# Redesigning a minibinder against a Pseudoalteromonas orphan protein

The starting design is a 63-residue, three-helix minibinder that lies across strands and loops of its target, an orphan protein from Pseudoalteromonas.

Target: MLIGAFLLWLPLSGHAHQLKAALSTVVVNETSSELELTHRYYLHDVEHAVAHLFGDEADIFSDRTAQNKFAEYVHAHIRLKQPNGQLLTLRNAGARIHKPFFFVYQQSTLPDDTARLSMQNTVLRDVWCAQVNMVNFKVHNTTRSLHFDGNDDWLSVNLEP

Starting design: MLSPDERARDARIRDFALAFLAQQARSGGIDPEIVESYLSQPRYRRLFLEALREVIEELRRAA

Folding the sequences together gives this model.
Amino acid sequence: MLIGAFLLWLPLSGHAHQLKAALSTVVVNETSSELELTHRYYLHDVEHAVAHLFGDEADIFSDRTAQNKFAEYVHAHIRLKQPNGQLLTLRNAGARIHKPFFFVYQQSTLPDDTARLSMQNTVLRDVWCAQVNMVNFKVHNTTRSLHFDGNDDWLSVNLEP
Amino acid sequence: MLSPDERARDARIRDFALAFLAQQARSGGIDPEIVESYLSQPRYRRLFLEALREVIEELRRAA
């Protein structure tokens, strides 16, 4: 409450940098023994990115081909690996628009060792340098997070309870 | 003791928190998942609170 009220009255210099953010959530599906990844992007940012990256000027909302191109781009820019360095196979689980967001879904078989995972996430950082990709790992009723910005490549997260 | 690279990274994380707080004020709402991302770890939480303090002090100076 107080944070929201104060922000309405502030003459902040934050307008010098448009907020370029994405949020991903990684959860364990205990029933299926799989990791489920949900990547959330602003729909307007995706429309801009598709035009910039692929030259596709179609309305992202109505163009399934453009949606699929972006989902494949996301898959190419996210890697996850175990402590032993072995990459997890992240499978395409679809994409969905729910305004104002574009969602991309991935799944992976739960790895043998989840105590510490390493992730690479460079999505949209080839479109604008200010992009920040935040990832919430929600495991064992606890959230651990990674923030990817600048020239970040691989970052690691400790998931032990 | 932070290295120059770690200090630069902290500055970027803090600056992003400032931009996020400004955008949330303009949108009239708070994105709970982004807030959770900052509050989940002591380092991110500290940088978020530094950004919030900066925002509050800007408000007081503007008053």

Helix 1 sets two arginines against the target's Asp149 and two phenylalanines against its Leu19. Helix 2 runs over target Met134, Asn136 and Lys138, while helix 3 reaches His147 and the target's N-terminal segment. Nothing here is measured: every structure and outcome is a computed prediction.

## Trial 1: E58Y

Q: Binder Glu58, in helix 3, has no lasting target contact. Does E58Y tighten or loosen the modelled complex?

A: Neither, so the starting design remains the current lead. The pose shifts and tyrosine meets target Ala5, Phe6 and Trp9, without evident benefit.

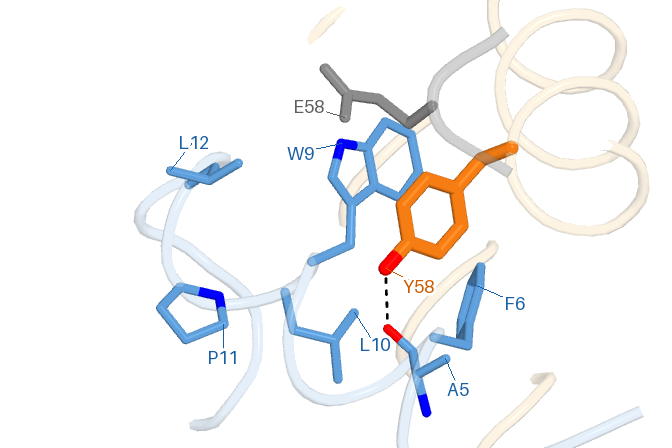
E58Y near target Ala5, Phe6 and Trp9, with the old side chain gray, the new one orange and target residues blue. In every panel, a dashed line is a polar contact in that particular model; the text goes by what most predictions agree on, which may be fewer bonds.

## Trial 2: E33D

Q: Binder Glu33, in helix 2, touches target Leu23 and Asn136 and pairs with Lys138. Is E33D expected to increase affinity?

A: No change is expected, and Glu33 stays. The shorter acid pairs with target Arg40 instead, apparently an even exchange of salt bridges.

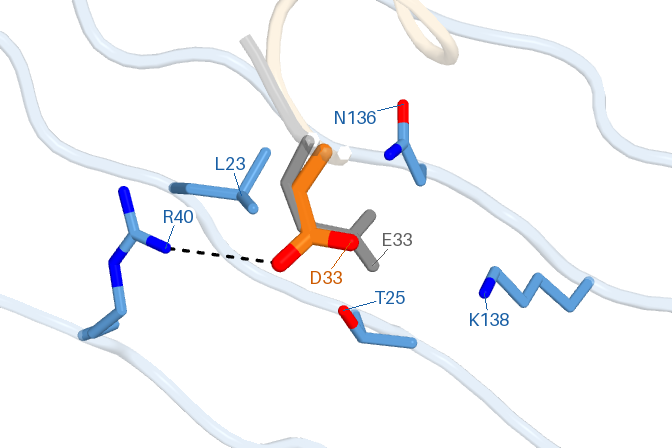
E33D with target Leu23, Arg40, Asn136 and Lys138.

## Trial 3: F16D

Q: Binder Phe16, in helix 1, rests against target Leu19, Ala21, Val132 and Met134. Does F16D improve predicted binding?

A: Yes, and it becomes the current lead. Aspartate hydrogen-bonds to target His17, while binder Ala19 gains contact with Leu19 and binder Tyr38 with Met134. Removing the ring may let its neighbors settle closer, apparently outweighing the like charge of target Asp149 nearby.

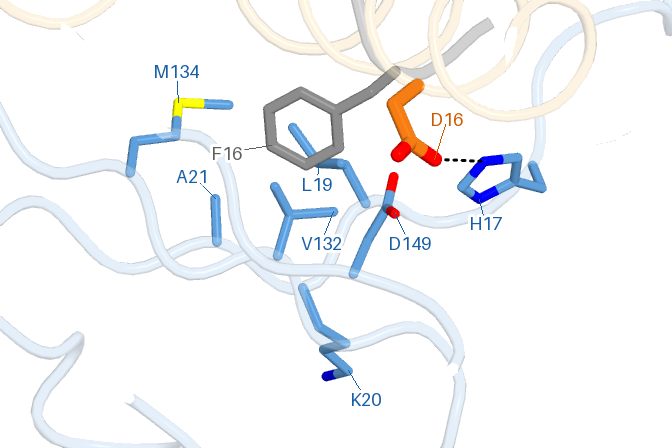
F16D with target His17, Leu19, Val132, Met134 and Asp149.

## Trial 4: Q23F and Y38P

Q: Binder Gln23, in helix 1, hydrogen-bonds to the backbone of target Leu19; Tyr38, in helix 2, lies against target Met134 and His147. Do Q23F and Y38P make predicted binding less effective?

A: Yes, far less, and both are dropped. The binder cannot be reliably placed. Proline may disrupt helix 2, but either substitution could be responsible.

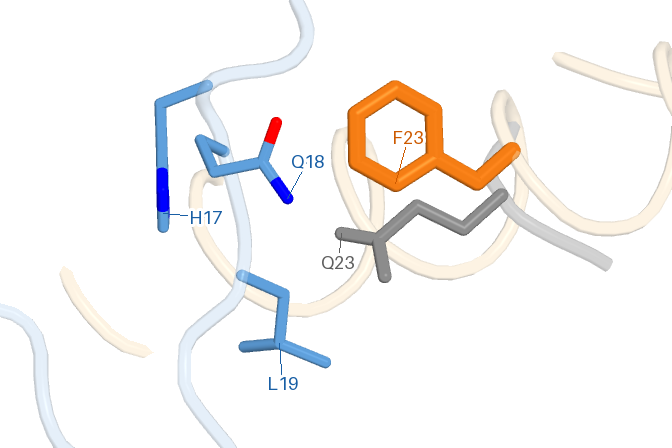
Q23F overlaid on the earlier design's pose, near target His17, Gln18 and Leu19.

## Trial 5: R9K and Q23H

Q: In helix 1, binder Arg9 bonds to target Asp152 and the His147 backbone, while Gln23 meets target Leu19. Do R9K and Q23H tighten or loosen the modelled complex?

A: Neither, and the current lead stands. Histidine only grazes target Leu19 and Tyr42. Lysine keeps arginine's partners and adds Asp149, suggesting that either positive side chain suits this acidic loop.

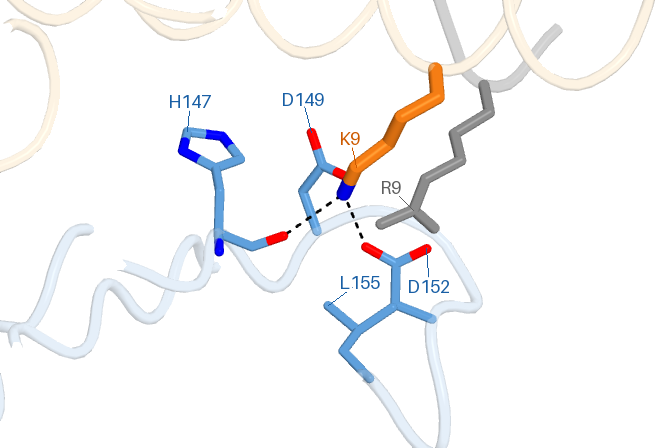
R9K with target His147, Asp149 and Asp152.

## Trial 6: Y44L

Q: Binder Tyr44, in helix 3, covers target Ser145 to His147 and hydrogen-bonds to the His147 backbone. Is Y44L expected to increase affinity?

A: No change is expected, so Tyr44 stays. Leucine loses that bond but still touches Ser145 and His147, which seems sufficient in this design.

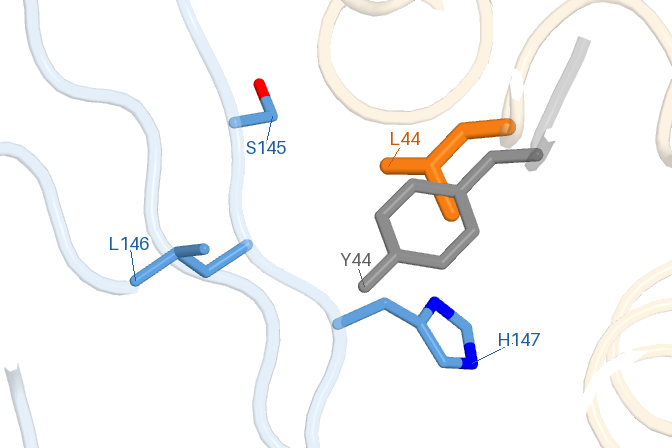
Y44L with target Ser145, Leu146 and His147.

## Trial 7: A25F and Y38L

Q: Binder Ala25, in helix 1, brushes target Leu7 and Leu8; Tyr38 contacts target Met134 and His147. Do A25F and Y38L improve predicted binding?

A: No, they bring a large regression and are discarded. No dependable pose emerges. Leucine may not replace the ring's packing, or the added phenylalanine may crowd its surroundings.

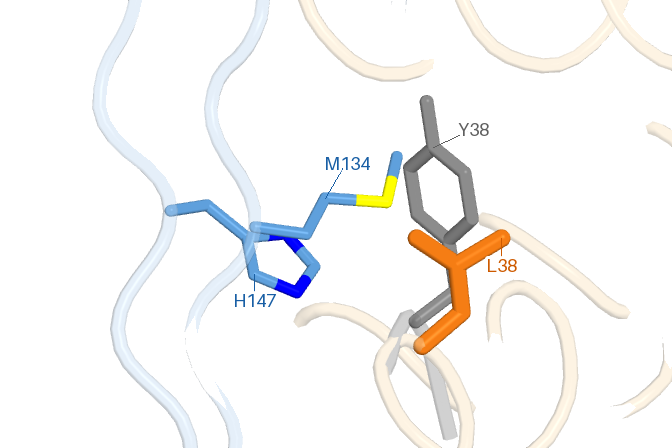
Y38L with target Met134 and His147.

## Trial 8: Y38E and L59F

Q: Binder Tyr38 sits against target Met134 and His147, and Leu59, in helix 3, against target Leu10. Do Y38E and L59F make predicted binding less effective?

A: Yes, much less, and neither is kept. The pose is again uncertain. A charge beside methionine could be costly, though L59F may contribute.

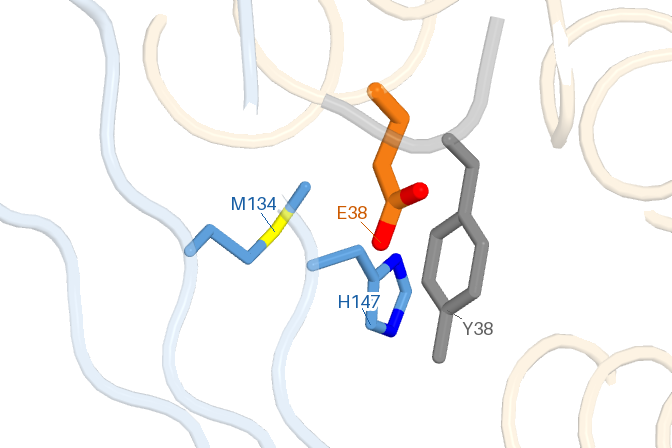
Y38E with target Met134 and His147.

## Trial 9: Y38N

Q: Now only binder Tyr38, over target Met134 and His147, changes. Does Y38N tighten or loosen the modelled complex?

A: It loosens it greatly, leaving no trustworthy pose, so Tyr38 stays. This substitution suffices alone, suggesting that the site needs the broad aromatic ring.

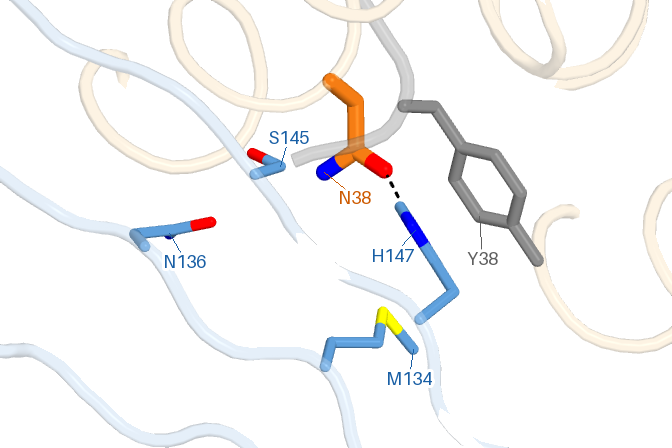
Y38N with target Met134, Asn136, Ser145 and His147.

## Trial 10: R12F and E36Q

Q: Binder Arg12, in helix 1, pairs with target Asp149; Glu36, in helix 2, pairs with target Lys138 and hydrogen-bonds to Thr143. Are R12F and E36Q expected to increase affinity?

A: No; a large decrease is expected, and both are dropped. Glutamine keeps Thr143, but phenylalanine only skims target His17 and Asp149. Both salt bridges disappear, and either loss might contribute.

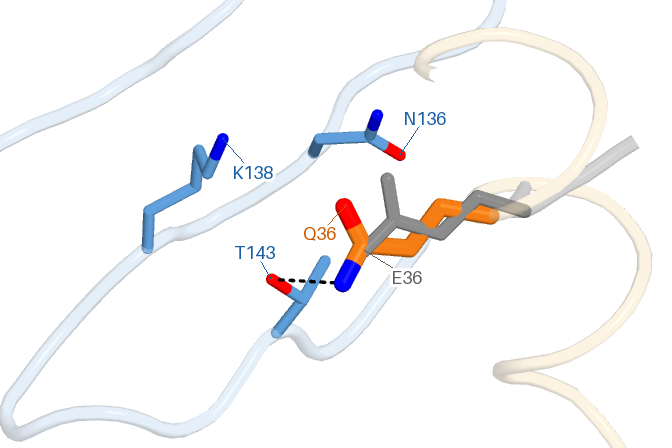
E36Q with target Asn136, Lys138 and Thr143.

## Trial 11: R12F

Q: Binder Arg12 touches target Gly150 as well as Asp149. Does R12F alone improve predicted binding?

A: No, it is a regression and is not kept. Phenylalanine turns to target Ala130, leaving Asp149 without this positive partner, a likely cost. The fall is smaller than in trial 10, so E36Q apparently adds to it there.

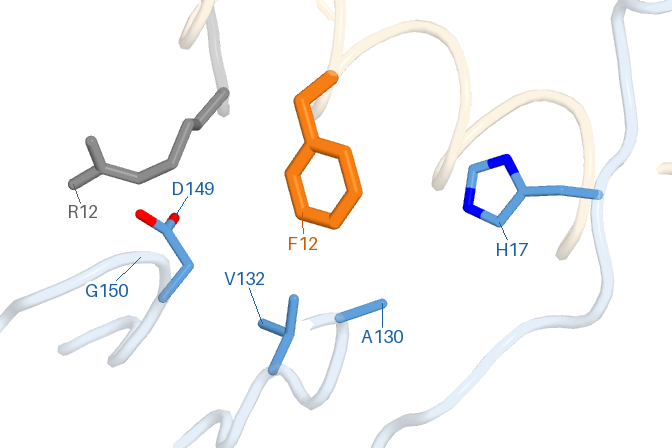
R12F with target Ala130, Asp149 and Gly150.

## Trial 12: R12P and A62N

Q: Binder Arg12 pairs with target Asp149, and Ala62, ending helix 3, touches target Pro11. Do R12P and A62N make predicted binding less effective?

A: Yes, far less; the current lead stands. Proline makes no lasting contact, and asparagine hardly reaches Pro11. Lost charge and a strained helix 1 are plausible causes, although A62N is not tested separately.

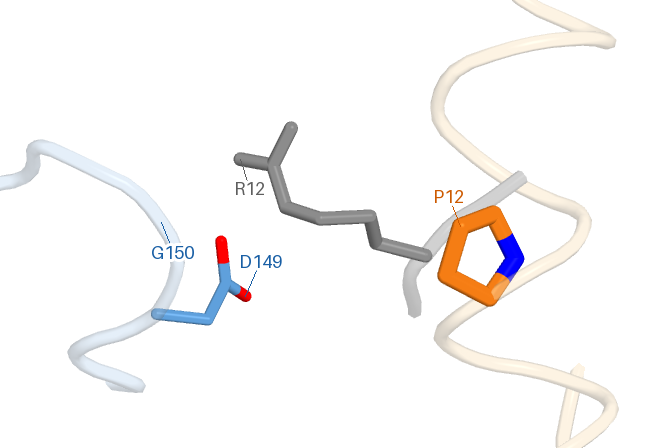
R12P with target Asp149 and Gly150.

## Trial 13: S37F and Y38I

Q: In helix 2, binder Ser37 hydrogen-bonds to target Asn136, Ser145 and His147, while Tyr38 meets target Met134 and His147. Do S37F and Y38I tighten or loosen the modelled complex?

A: They loosen it sharply and are discarded. No convincing pose remains. Phenylalanine lacks serine's hydroxyl, but losing Tyr38 could explain the result by itself.

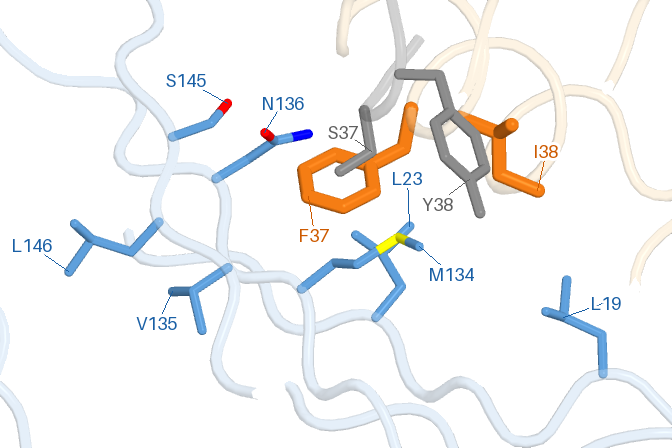
S37F and Y38I with target Met134, Asn136 and Ser145.

## Trial 14: A25E and E58R

Q: Binder Ala25 grazes target Leu7 and Leu8, and Glu58 grazes target Pro11 to Ser13. Are A25E and E58R expected to increase affinity?

A: No change is expected, and neither is kept. Glutamate hydrogen-bonds to target Trp9 and arginine touches Leu12. As in trial 1, new contacts with this segment seem to add little.

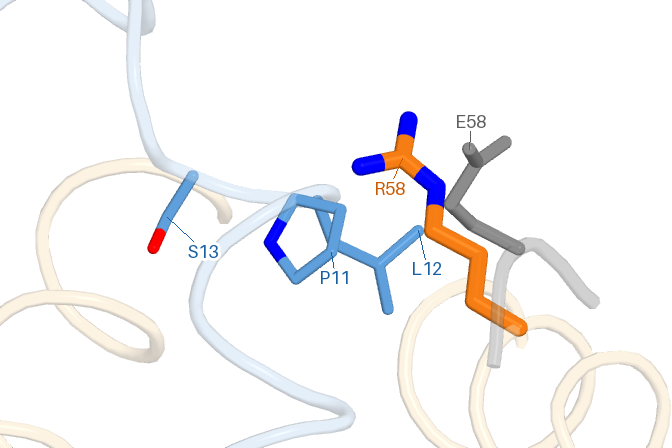
E58R with target Pro11, Leu12 and Ser13.

## Trial 15: I34M and L59A

Q: Binder Ile34, in helix 2, touches target Met134, and Leu59 touches target Leu10. Do I34M and L59A improve predicted binding?

A: Yes, and both join F16D in the current lead. Methionine spans target Leu23 and Met134, while alanine gives up Leu10. The longer, flexible side chain may fill this hydrophobic patch better, but neither substitution can be credited alone.

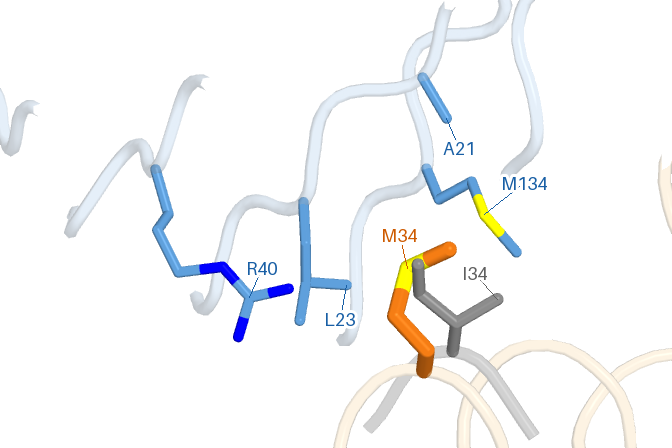
I34M with target Ala21, Leu23, Arg40 and Met134.

## Trial 16: A19E and Y44L

Q: Binder Ala19, in helix 1, brushes target Ala16, His17 and Leu19; Tyr44 touches target His147 and now hydrogen-bonds to Asp149. Do A19E and Y44L make predicted binding less effective?

A: Yes, far less, and both are dropped. Glutamate lies along target His17 to Leu19, and leucine keeps only His147. Binder Arg9 also loses its salt bridge to Asp149, so a weakened hold on that loop may be responsible.

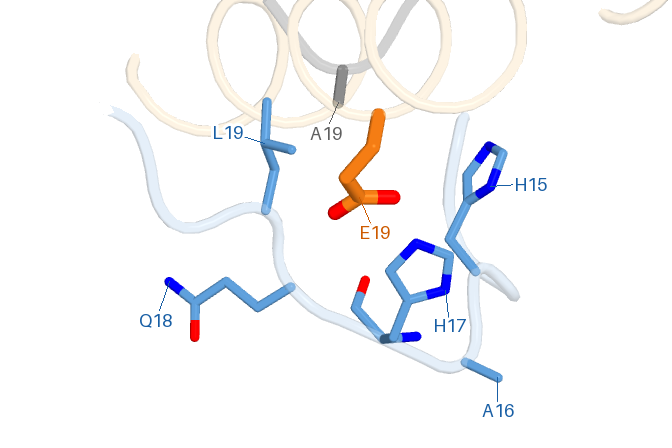
A19E with target His17, Gln18 and Leu19.

## Trial 17: A19E

Q: Binder Ala19 makes only glancing contact with the target loop around His17. Does A19E alone tighten or loosen the modelled complex?

A: Neither, so Ala19 stays. Glutamate rests against target Leu19. Trial 16's decline therefore seems to require Y44L, harmless in trial 6, acting either with A19E or through the changed current lead.

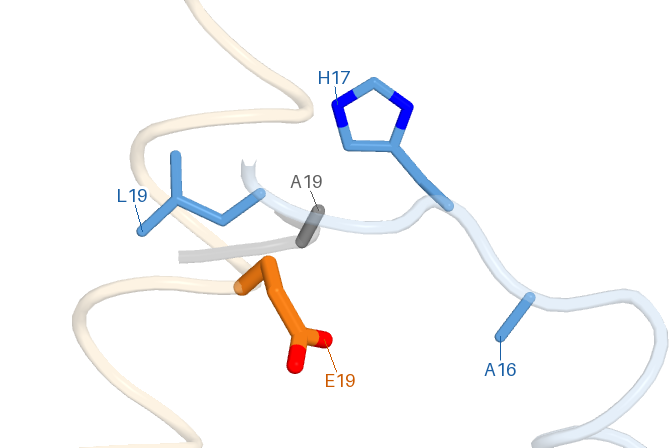
A19E with target Ala16, His17 and Leu19.

## Trial 18: R26M and E36V

Q: Binder Arg26, in helix 1, has no lasting target contact, while Glu36 bonds to target Lys138 and Thr143. Are R26M and E36V expected to increase affinity?

A: No change is expected, and the current lead stands. Methionine makes no stable contact, and valine simply leans on Thr143. Glu36's salt bridge thus appears dispensable here, so its loss alone is an unconvincing explanation for E36Q's effect in trial 10.

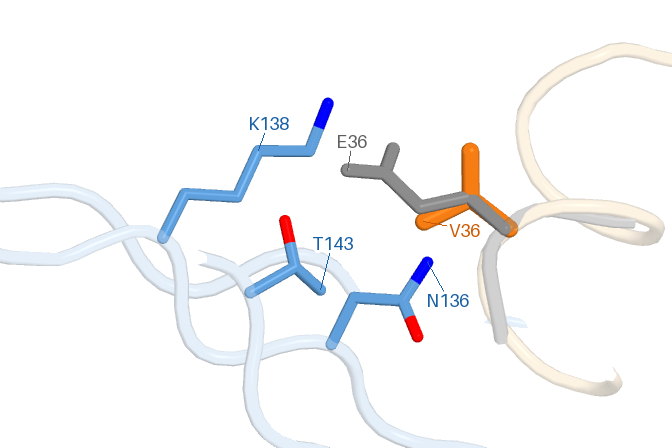
E36V with target Asn136, Lys138 and Thr143.

## What this target wants from a binder

The best design carries F16D, I34M and L59A. It has a confidently modelled interface and is predicted to bind far better than the start.

Final design: MLSPDERARDARIRDDALAFLAQQARSGGIDPEMVESYLSQPRYRRLFLEALREVIEEARRAA

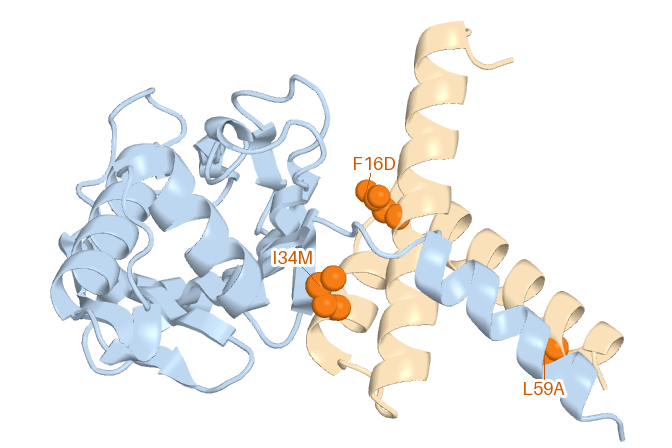
The final complex, with the target pale blue, the binder pale orange and side chains that differ from the start as orange spheres.

The predictions favor hydrophobic cover for target Met134 and Leu23, supplied by binder Tyr38 and Met34, although Met34's benefit is inseparable from L59A. Every variant lacking Tyr38 loses its reliable pose. Beside it, the small, polar Ser37 hydrogen-bonds to target Asn136 and His147. At binder position 16, near target Leu19, aspartate is preferred to the bulky phenylalanine.

They also favor complementary charge: arginine or lysine at binder position 9 for target Asp149 and Asp152, and an acid at 33 for target Lys138 or Arg40. Arg12 is worth keeping, though it is not among the final model's main contacts. Tyr44, bridging target His147 and Asp149, is the safer choice at its position.

The predictions argue against replacing Tyr38 or Arg12, combining A19E with Y44L, and probably putting proline within these helices. Extra contacts with the target's N-terminal segment bring no computed gain.